# Minibinder mutations against Entamoeba ribosomal protein S12

The target is the putative 40S ribosomal protein S12 from Entamoeba.

Target sequence: MSGGDVETFENAQAVVEELSQELKDIKAILYQARAQNALTKGIRQCLKVIEAKKALYCFIAEDCDNDKYTGLLKAICKEQGVKIVMVPQKIQLGEWTNQCKIRDGAAVRIAKCSCAIVGCNIKFTDEVKRLNKRTN

Starting minibinder: QSFEVIDPYEDKNGEGDPLFISSSDKYLLWAEADFSKSDRAIARLILLDQETGKIIRMRIPVTKKNFSKESSRAAVEALQ

Predicted complex (target, then binder):
């Protein structure tokens, strides 16, 4: 029995339960972007914003089930200098970017989101400043 | 070299652009055109070499009926 395996597992559980500061910042930034009309969802619209050179961050779900789709998006982001930020689950990204229905204080599962763009016109709040430092 | 349509997409939010993703063993073709005002459009194509990351962009005239065929033809020509 390896103590390393047990300790590693428990450390991962603690991190997941305490939603990391990075994920808290990402959630806040996505809510702010939606309020400021700086949020774009879906690959087609995201590509348009990137090609127009109006994209600052591109958020991509780690568990996206179409590698070719995310591969294209990543390649274009790298070409254009758009910062790529990975979010663990498309259900999380969907909740934070989509118009999820709120029922009894919790988001109802409505839609999953594989990618979202935050535009260059977003205000530089504390959350954006922290993310900017992490991506630099 | 041939491309197959793997995800024909039509945006239901009123943007009017059909989107197609066509793939081969090495290349991915993304094609987009707006037919909301006419059966004819200028398609915007993005051709990705999945191994190198090289991107080729093209704009070609298409009709709603020949969009997929003309997009694939243009991609093959661009690779020659």
């Amino acid at each position: 029995m390896s103590g390393g395996d047990v300790e590693t597992f428990e450390n991962a559980q603690a991190v997941v339960e305490e939603l990391s500061q990075e994920l808290k910042d990402i959630k806040a930034i996505l809510y702010q972007a939606r309020a400021q009309n700086a949020l774009t969802k879906g690959i087609r619209q995201c590509l348009k914003v990137i090609e127009a050179k109006k994209a600052l961050y591109c958020f991509i779900a780690e568990d996206c089930d179409n590698d070719k789709y995310t591969g294209l998006l990543k390649a274009i982001c790298k070409e254009q200098g758009v910062k790529i930020v990975m979010v663990p689950q498309k259900i999380q990204l969907g909740e934070w970017t989509n118009q999820c229905k709120i029922r009894d204080g919790a988001a109802v599962r409505i839609a999953k989101c594989s990618c979202a763009i935050v535009g260059c016109n977003i205000k530089f709040t504390d959350e954006v400043k922290r993310l900017n430092k992490r991506t630099n | 070299q041939s491309f197959e349509v793997i995800d024909p997409y039509e945006d239901k939010n009123g943007e009017g652009d059909p989107l197609f993703i066509s793939s081969s063993d090495k290349y991915l073709l993304w094609a987009e055109a707006d037919f909301s005002k006419s059966d004819r459009a200028i398609a915007r194509l993005i051709l990705l070499d999945q191994e190198t990351g090289k991107i080729i962009r093209m704009r070609i005239p298409v009709t709603k009926k020949n969009f997929s065929k003309e997009s694939s033809r243009a991609a093959v020509e661009a690779l020659q």

All structures and binding outcomes described here are computed predictions, not measurements.

## Round 1: E15D

Binder Glu15 sits in a loop and only grazes target Arg44. With E15D, the predicted interaction is preserved. The shorter aspartate makes no lasting contact, but there is probably little to lose. We keep the starting design.

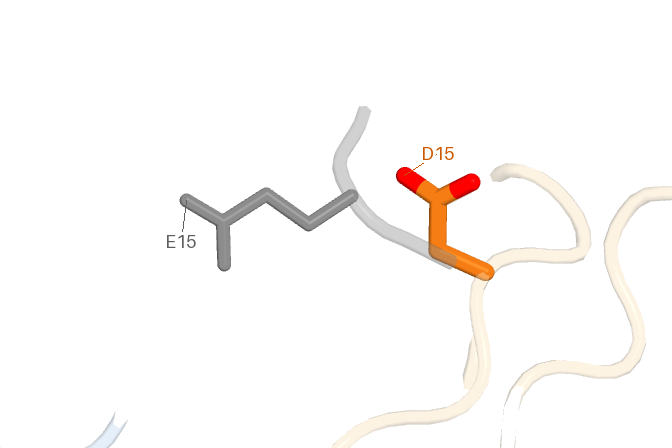
E15D, with the old binder overlaid on the new pose, the old side chain gray and the new one orange; target residues, blue in the close-ups, are too distant to appear. Throughout, dashed lines are the polar contacts of just the one model drawn; the text counts only contacts that most of the models share.

## Round 2: I55Q

Ile55, on the binder's fifth strand, packs against target Ala75, Ile76 and Glu79. I55Q is classed as strongly affinity-reducing in the prediction. No reliable pose emerges, which suggests that a polar amide cannot replace isoleucine on this largely hydrophobic helical patch.

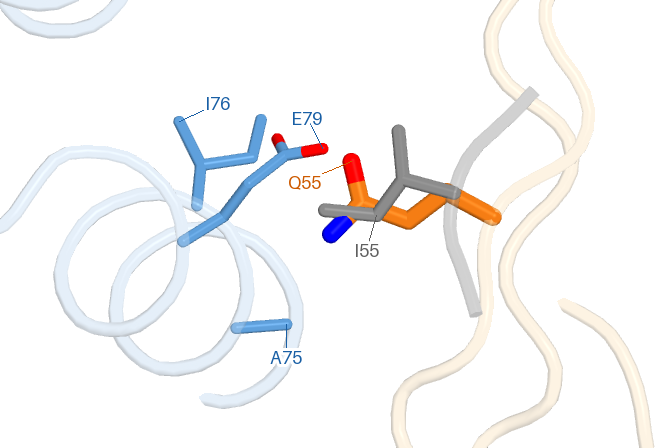
I55Q with target Ala75, Ile76 and Glu79.

## Round 3: G16Y

The binder's loop residue Gly16 just brushes target Arg44. In the G16Y variant, predicted recognition is intact. The tyrosine finds no steady partner, so its bulk seems to go unused, and glycine stays.

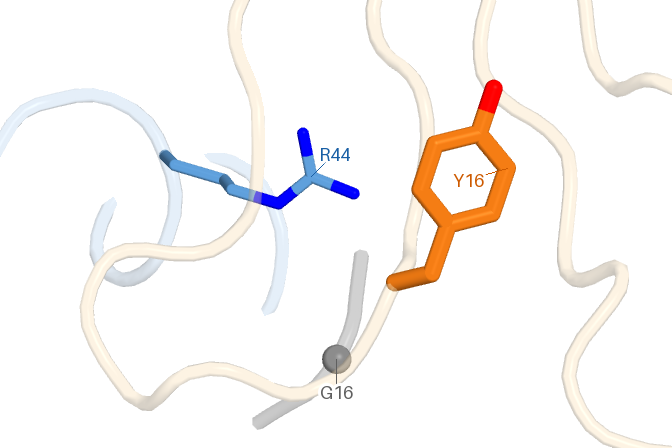
G16Y beside target Arg44.

## Round 4: E32K

Glu32, on the binder's third strand, forms a salt bridge with target Lys48. E32K reverses that charge, and the modelled interaction weakens. Lysine makes no stable contact; binder Asp17 stops packing on target Arg44, while binder Asp7 gains a salt bridge to it. The cost may come from this rearrangement as well as the lost charge pair.

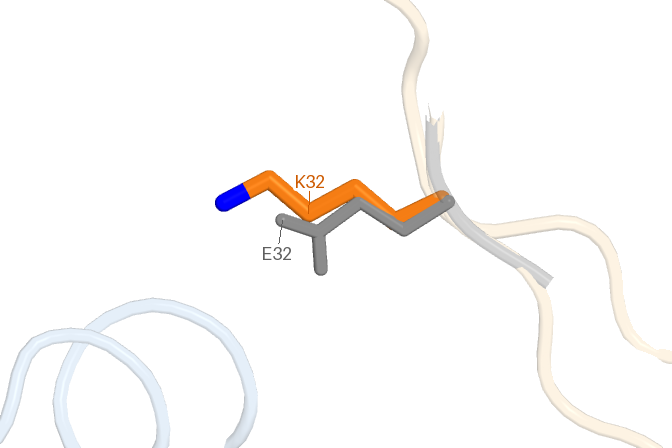
E32K, with the old binder overlaid on the new pose and no target residue near enough to draw.

## Round 5: D17S

Binder Asp17, in the loop, pairs with the charges of target Arg44 and Lys48, and also meets Arg44 through packing and a backbone hydrogen bond. D17S is predicted to be strongly affinity-enhancing and becomes the best design so far.

Serine keeps the backbone bond and adds a side-chain hydrogen bond to Arg44. Binder Leu19 leaves that arginine, but binder Asp7 now forms a salt bridge with it and Tyr9 packs against it, while Glu15 pairs with target Lys48. A small, neutral residue apparently lets its neighbours engage both basic side chains, more than repaying two lost salt bridges.

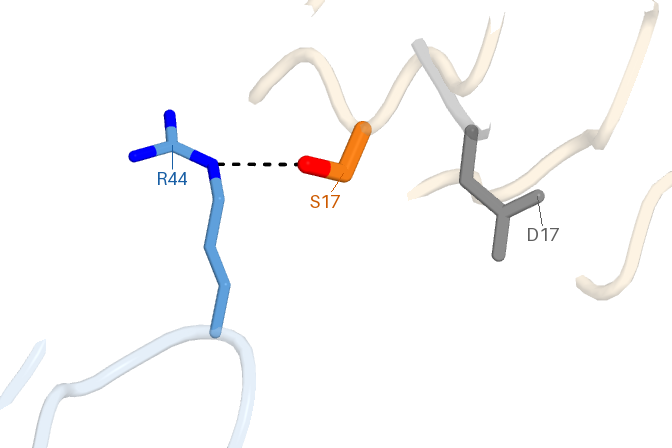
D17S at target Arg44, with the old binder overlaid on the new pose.

## Round 6: I55H

Now on the D17S design, I55H replaces the binder isoleucine that covers target Ala75, Ile76 and Glu79. Predicted recognition is far poorer. Histidine reaches Ile76 and Glu79 but not Ala75, the pose shifts, and Arg44 loses contacts with binder Asp7, Tyr9 and Ser17. As with glutamine, a polar replacement seems to fit badly, here unsettling the other end of the interface too.

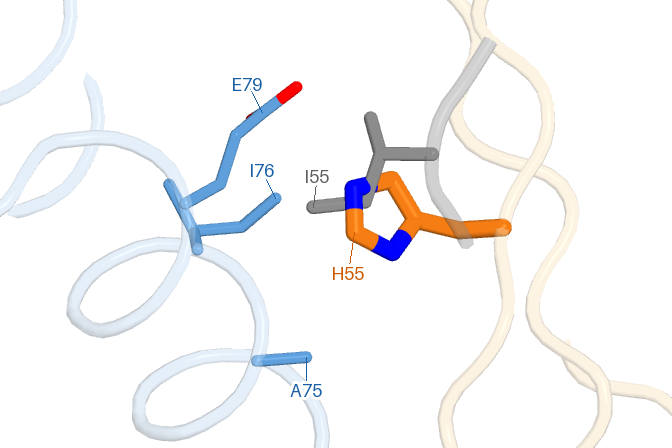
I55H with target Ala75, Ile76 and Glu79.

## Round 7: D7Q

Asp7, on the binder's first strand, forms a salt bridge with target Arg44 and both hydrogen-bonds to and packs against target Tyr69. D7Q weakens the predicted interaction. Glutamine retains only the packing, and binder Ser17 loses its side-chain bond to Arg44. New contacts from binder Ile6 to target Lys68 and binder Glu15 to Arg44 do not compensate. A short carboxylate probably suits this spot because it serves two partners.

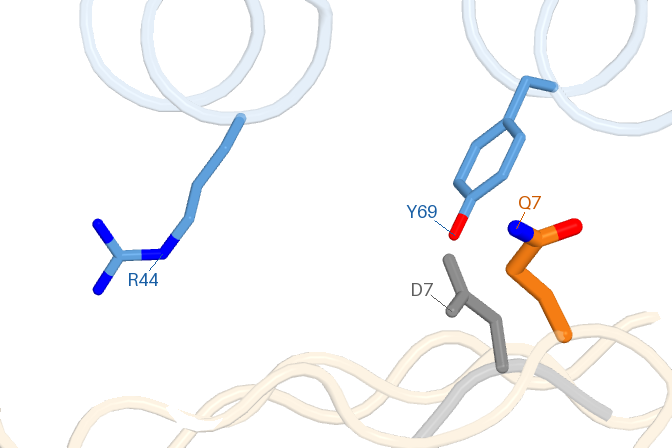
D7Q with target Arg44 and Tyr69.

## Round 8: Y9M

The binder's loop residue Tyr9 lies against target Arg44. Y9M comes out affinity-neutral in the prediction. Methionine packs there too, so a ring appears unnecessary. Binder Ser17 and Trp30 gain packing on target Arg44 and Lys48, respectively, while the Asp7 salt bridge disappears, so that bridge alone may not be essential. Tyrosine stays.

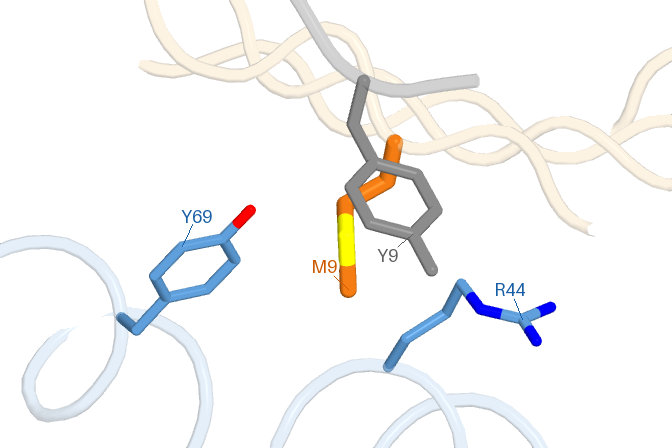
Y9M with target Arg44 and Tyr69.

## Round 9: E32K

E32K returns, this time alongside Ser17, where binder Glu32 both packs and pairs with target Lys48. Predicted recognition is intact. The lysine merely skims target Glu51, and the binder loses Glu15's salt bridge, Ser17's side-chain bond and Ile46's packing on Glu51. The contacts do not explain this tolerance, but the contrast with round 4 suggests that the mutation's cost depends on its background. We keep Glu32.

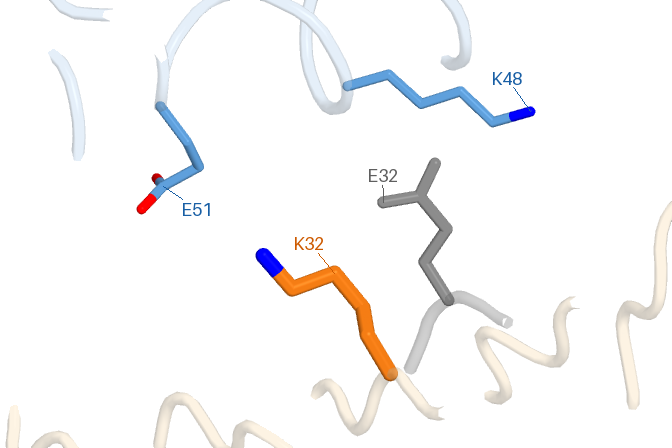
E32K with target Lys48 and Glu51.

## Round 10: S17E

Binder Ser17 holds target Arg44 through backbone and side-chain hydrogen bonds. In the S17E variant, the computed interaction is weaker. Glutamate hardly reaches the arginine. Binder Glu32 picks up a salt bridge to Arg44 as Asp7 loses its own, and packing is lost from binder Leu19 on target Tyr69 and Glu32 on Lys48. Both acids trail serine, so fit likely matters more here than complementary charge.

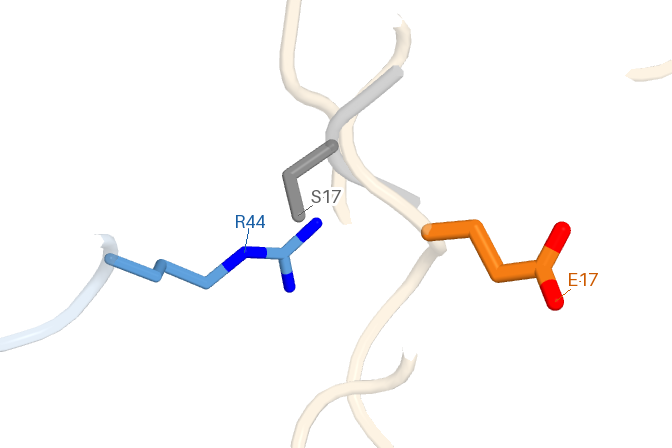
S17E at target Arg44, with the old binder overlaid on the new pose.

## Round 11: S17P

S17P replaces the same binder serine, with its two hydrogen bonds to target Arg44. The prediction classes it as strongly affinity-reducing. Proline only packs on the arginine, and the three contacts that Asp7, Tyr9 and Glu15 gained in round 5 vanish. With no hydroxyl, no amide hydrogen and a constrained backbone, it probably cannot support the same loop arrangement.

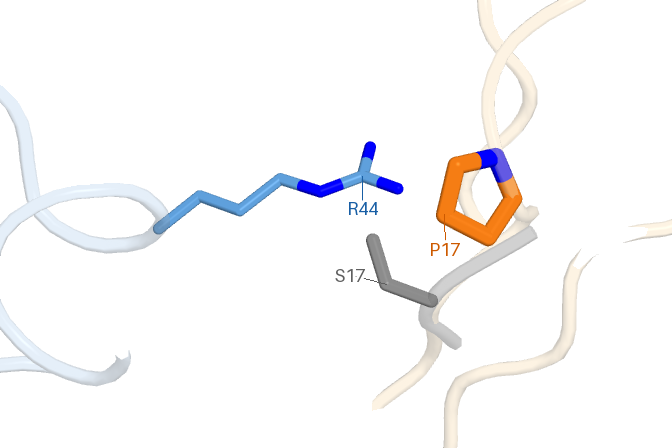
S17P at target Arg44, with the old binder overlaid on the new pose.

## Round 12: L19I

Leu19, on the binder's second strand, rests against target Tyr69. With L19I, predicted recognition is much poorer. Isoleucine still packs on Tyr69, and binder Asp7 even gains a backbone hydrogen bond to target Arg44. The contacts do not account for the drop, though branching closer to the backbone may be awkward here.

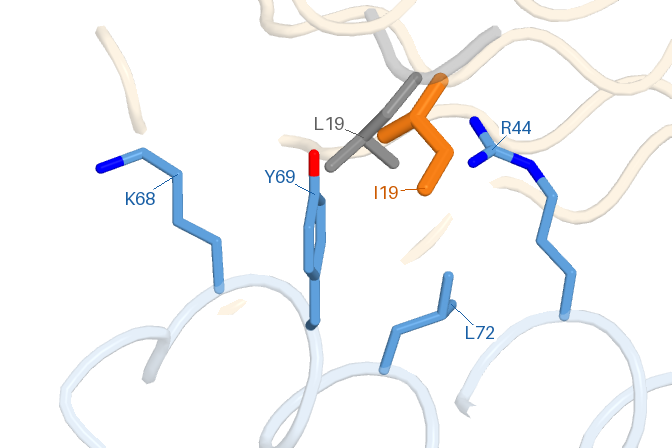
L19I among target Arg44, Lys68, Tyr69 and Leu72.

## Round 13: E15D

In the best design so far, binder Glu15 forms a salt bridge with target Lys48. Shortening it with E15D preserves the predicted interaction. Aspartate makes the same bridge, so the loop seems to accommodate either length. Glutamate stays.

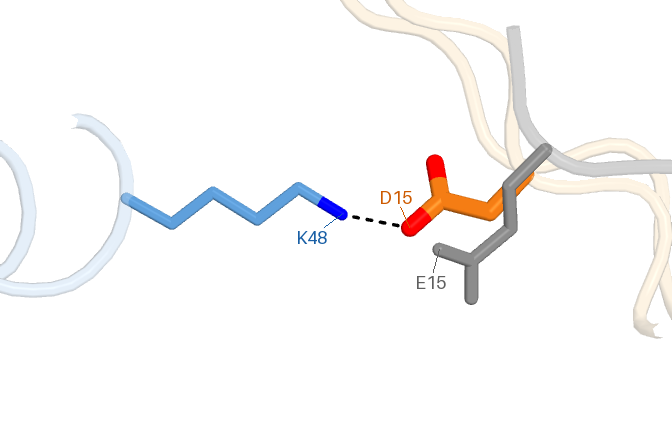
E15D with target Lys48.

## Round 14: E32Y

E32Y puts an aromatic ring where binder Glu32 packs and pairs with target Lys48. It is predicted to be strongly affinity-reducing. Tyrosine keeps the packing without the salt bridge, and binder Ser17 loses its side-chain bond to target Arg44. Lysine loses both bonds at no apparent cost in this background, so the bulky ring is the likelier problem.

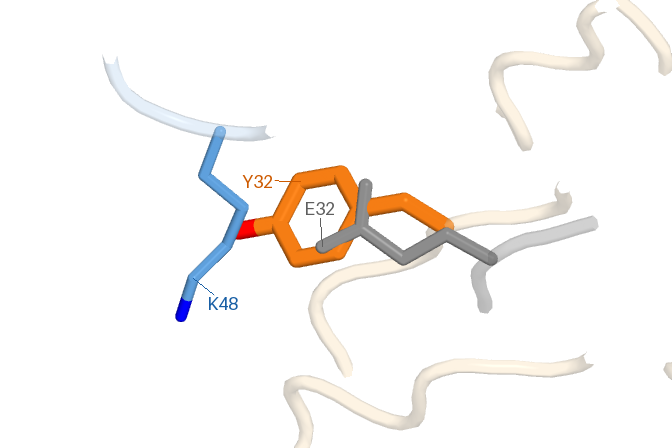
E32Y with target Lys48.

## Round 15: E32S

E32S trims away the binder carboxylate that pairs with target Lys48. Modelled recognition is intact. Serine scarcely meets the lysine, and binder Ile6 gains packing on target Lys68. The salt bridge again looks dispensable in this background, but with no improvement, Glu32 remains.

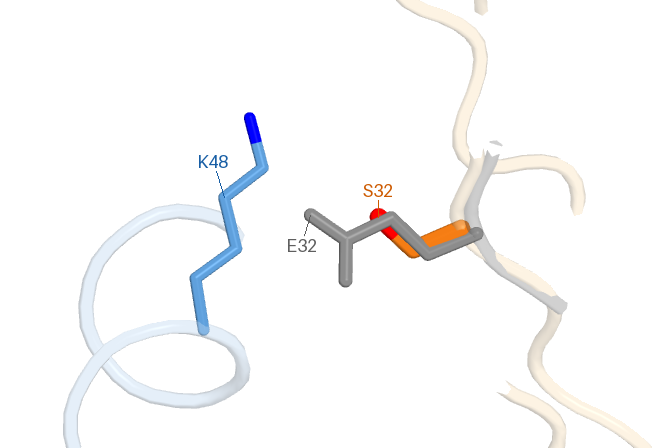
E32S with target Lys48.

## Round 16: E32L

E32L swaps binder Glu32, which lies against target Lys48 and pairs with it, for an aliphatic residue. The predicted interaction is greatly weakened. Leucine packs on Lys48, but the pose moves, costing binder Ser17 its side-chain bond to target Arg44 and binder Leu19 its contact with target Tyr69. Together with tyrosine, this suggests that hydrophobic bulk is unwelcome at this charged edge.

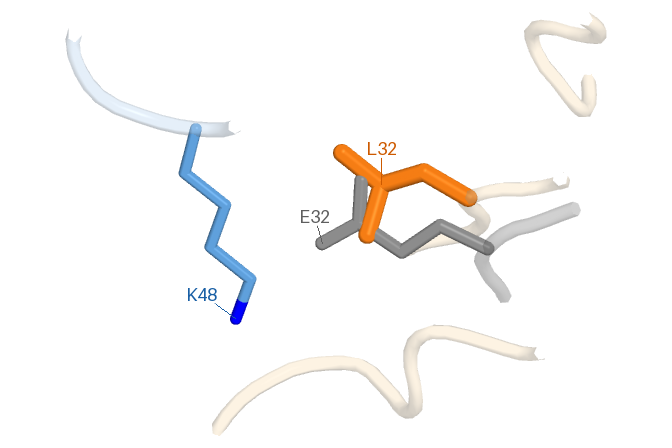
E32L with target Lys48.

## Round 17: W30Y

Trp30, on the binder's third strand, packs against target Leu47 and Leu72 in the best design so far. W30Y is predicted to be affinity-enhancing and is carried forward with D17S. Tyrosine keeps both leucines and adds packing on target Arg44 and Tyr69. The smaller ring probably settles better between the two target helices.

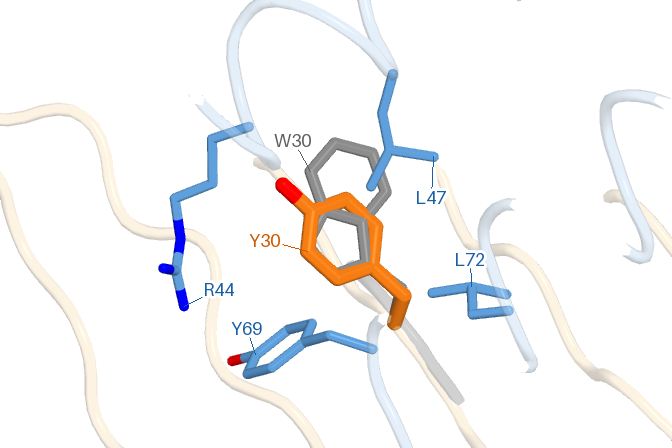
W30Y among target Arg44, Leu47, Tyr69 and Leu72.

## Round 18: Y9H

On this double mutant, Y9H replaces the binder ring lying against target Arg44. Predicted recognition is far poorer. Histidine makes no persistent contact, binder Ser17 loses its side-chain bond, and both salt bridges to target Lys48 disappear. New packing by binder Leu19 and Glu32 on Arg44, and Ile21 on target Tyr69, does not make up for it. Since methionine is tolerated, histidine may be too polar to lie along the arginine.

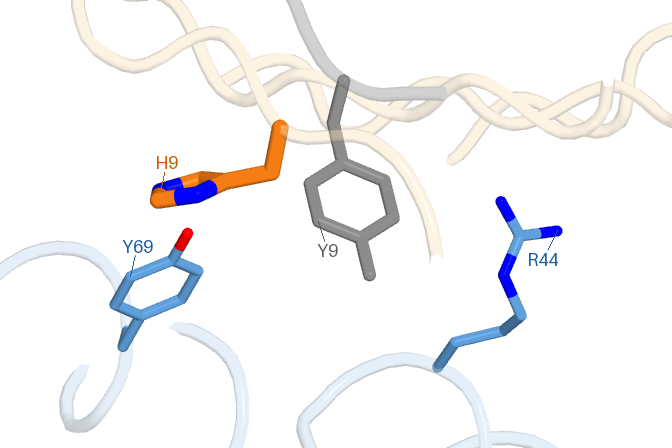
Y9H with target Arg44 and Tyr69.

## Round 19: Y9F

Y9F removes only the hydroxyl from binder Tyr9, which packs on target Arg44. The predicted interaction is preserved. Phenylalanine makes the same contact, suggesting that nonpolar surface is what counts. Tyrosine is retained.

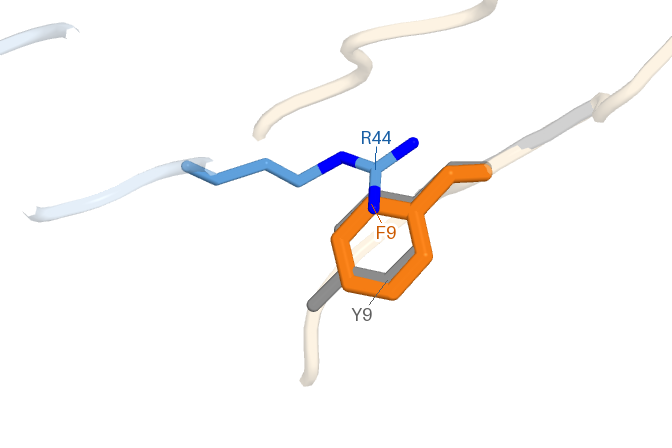
Y9F with target Arg44.

## The best design

The best design overall carries D17S and W30Y. It is predicted to bind far better than the starting design, with a confidently modelled interface.

Final sequence: QSFEVIDPYEDKNGEGSPLFISSSDKYLLYAEADFSKSDRAIARLILLDQETGKIIRMRIPVTKKNFSKESSRAAVEALQ

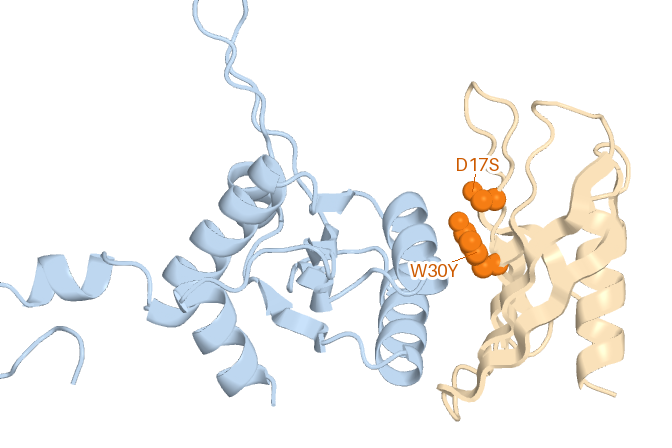
The final complex, with the target pale blue, the binder pale orange and the mutated side chains as orange spheres.

## What this target wants

The predictions favor surrounding target Arg44 with complementary binder side chains: serine at 17 for hydrogen bonding, aspartate at 7 to reach both Arg44 and Tyr69, and tyrosine, phenylalanine or methionine at 9 for packing. They disfavor acids or proline at 17, glutamine at 7 and histidine at 9.

Across the target helices, they favor tyrosine over tryptophan at binder position 30, leucine over isoleucine at 19, and isoleucine over polar residues at 55, facing target Ala75 and Ile76. Binder Leu28, Ile46 and Leu48 extend the packing, and Arg57 pairs with target Glu51 and Glu79, though these positions are untested.

Near target Lys48 there is more freedom. Binder position 15 takes either acid, and with Ser17 in place, position 32 takes glutamate, serine or lysine. The predictions argue against hydrophobic bulk such as leucine or tyrosine at 32.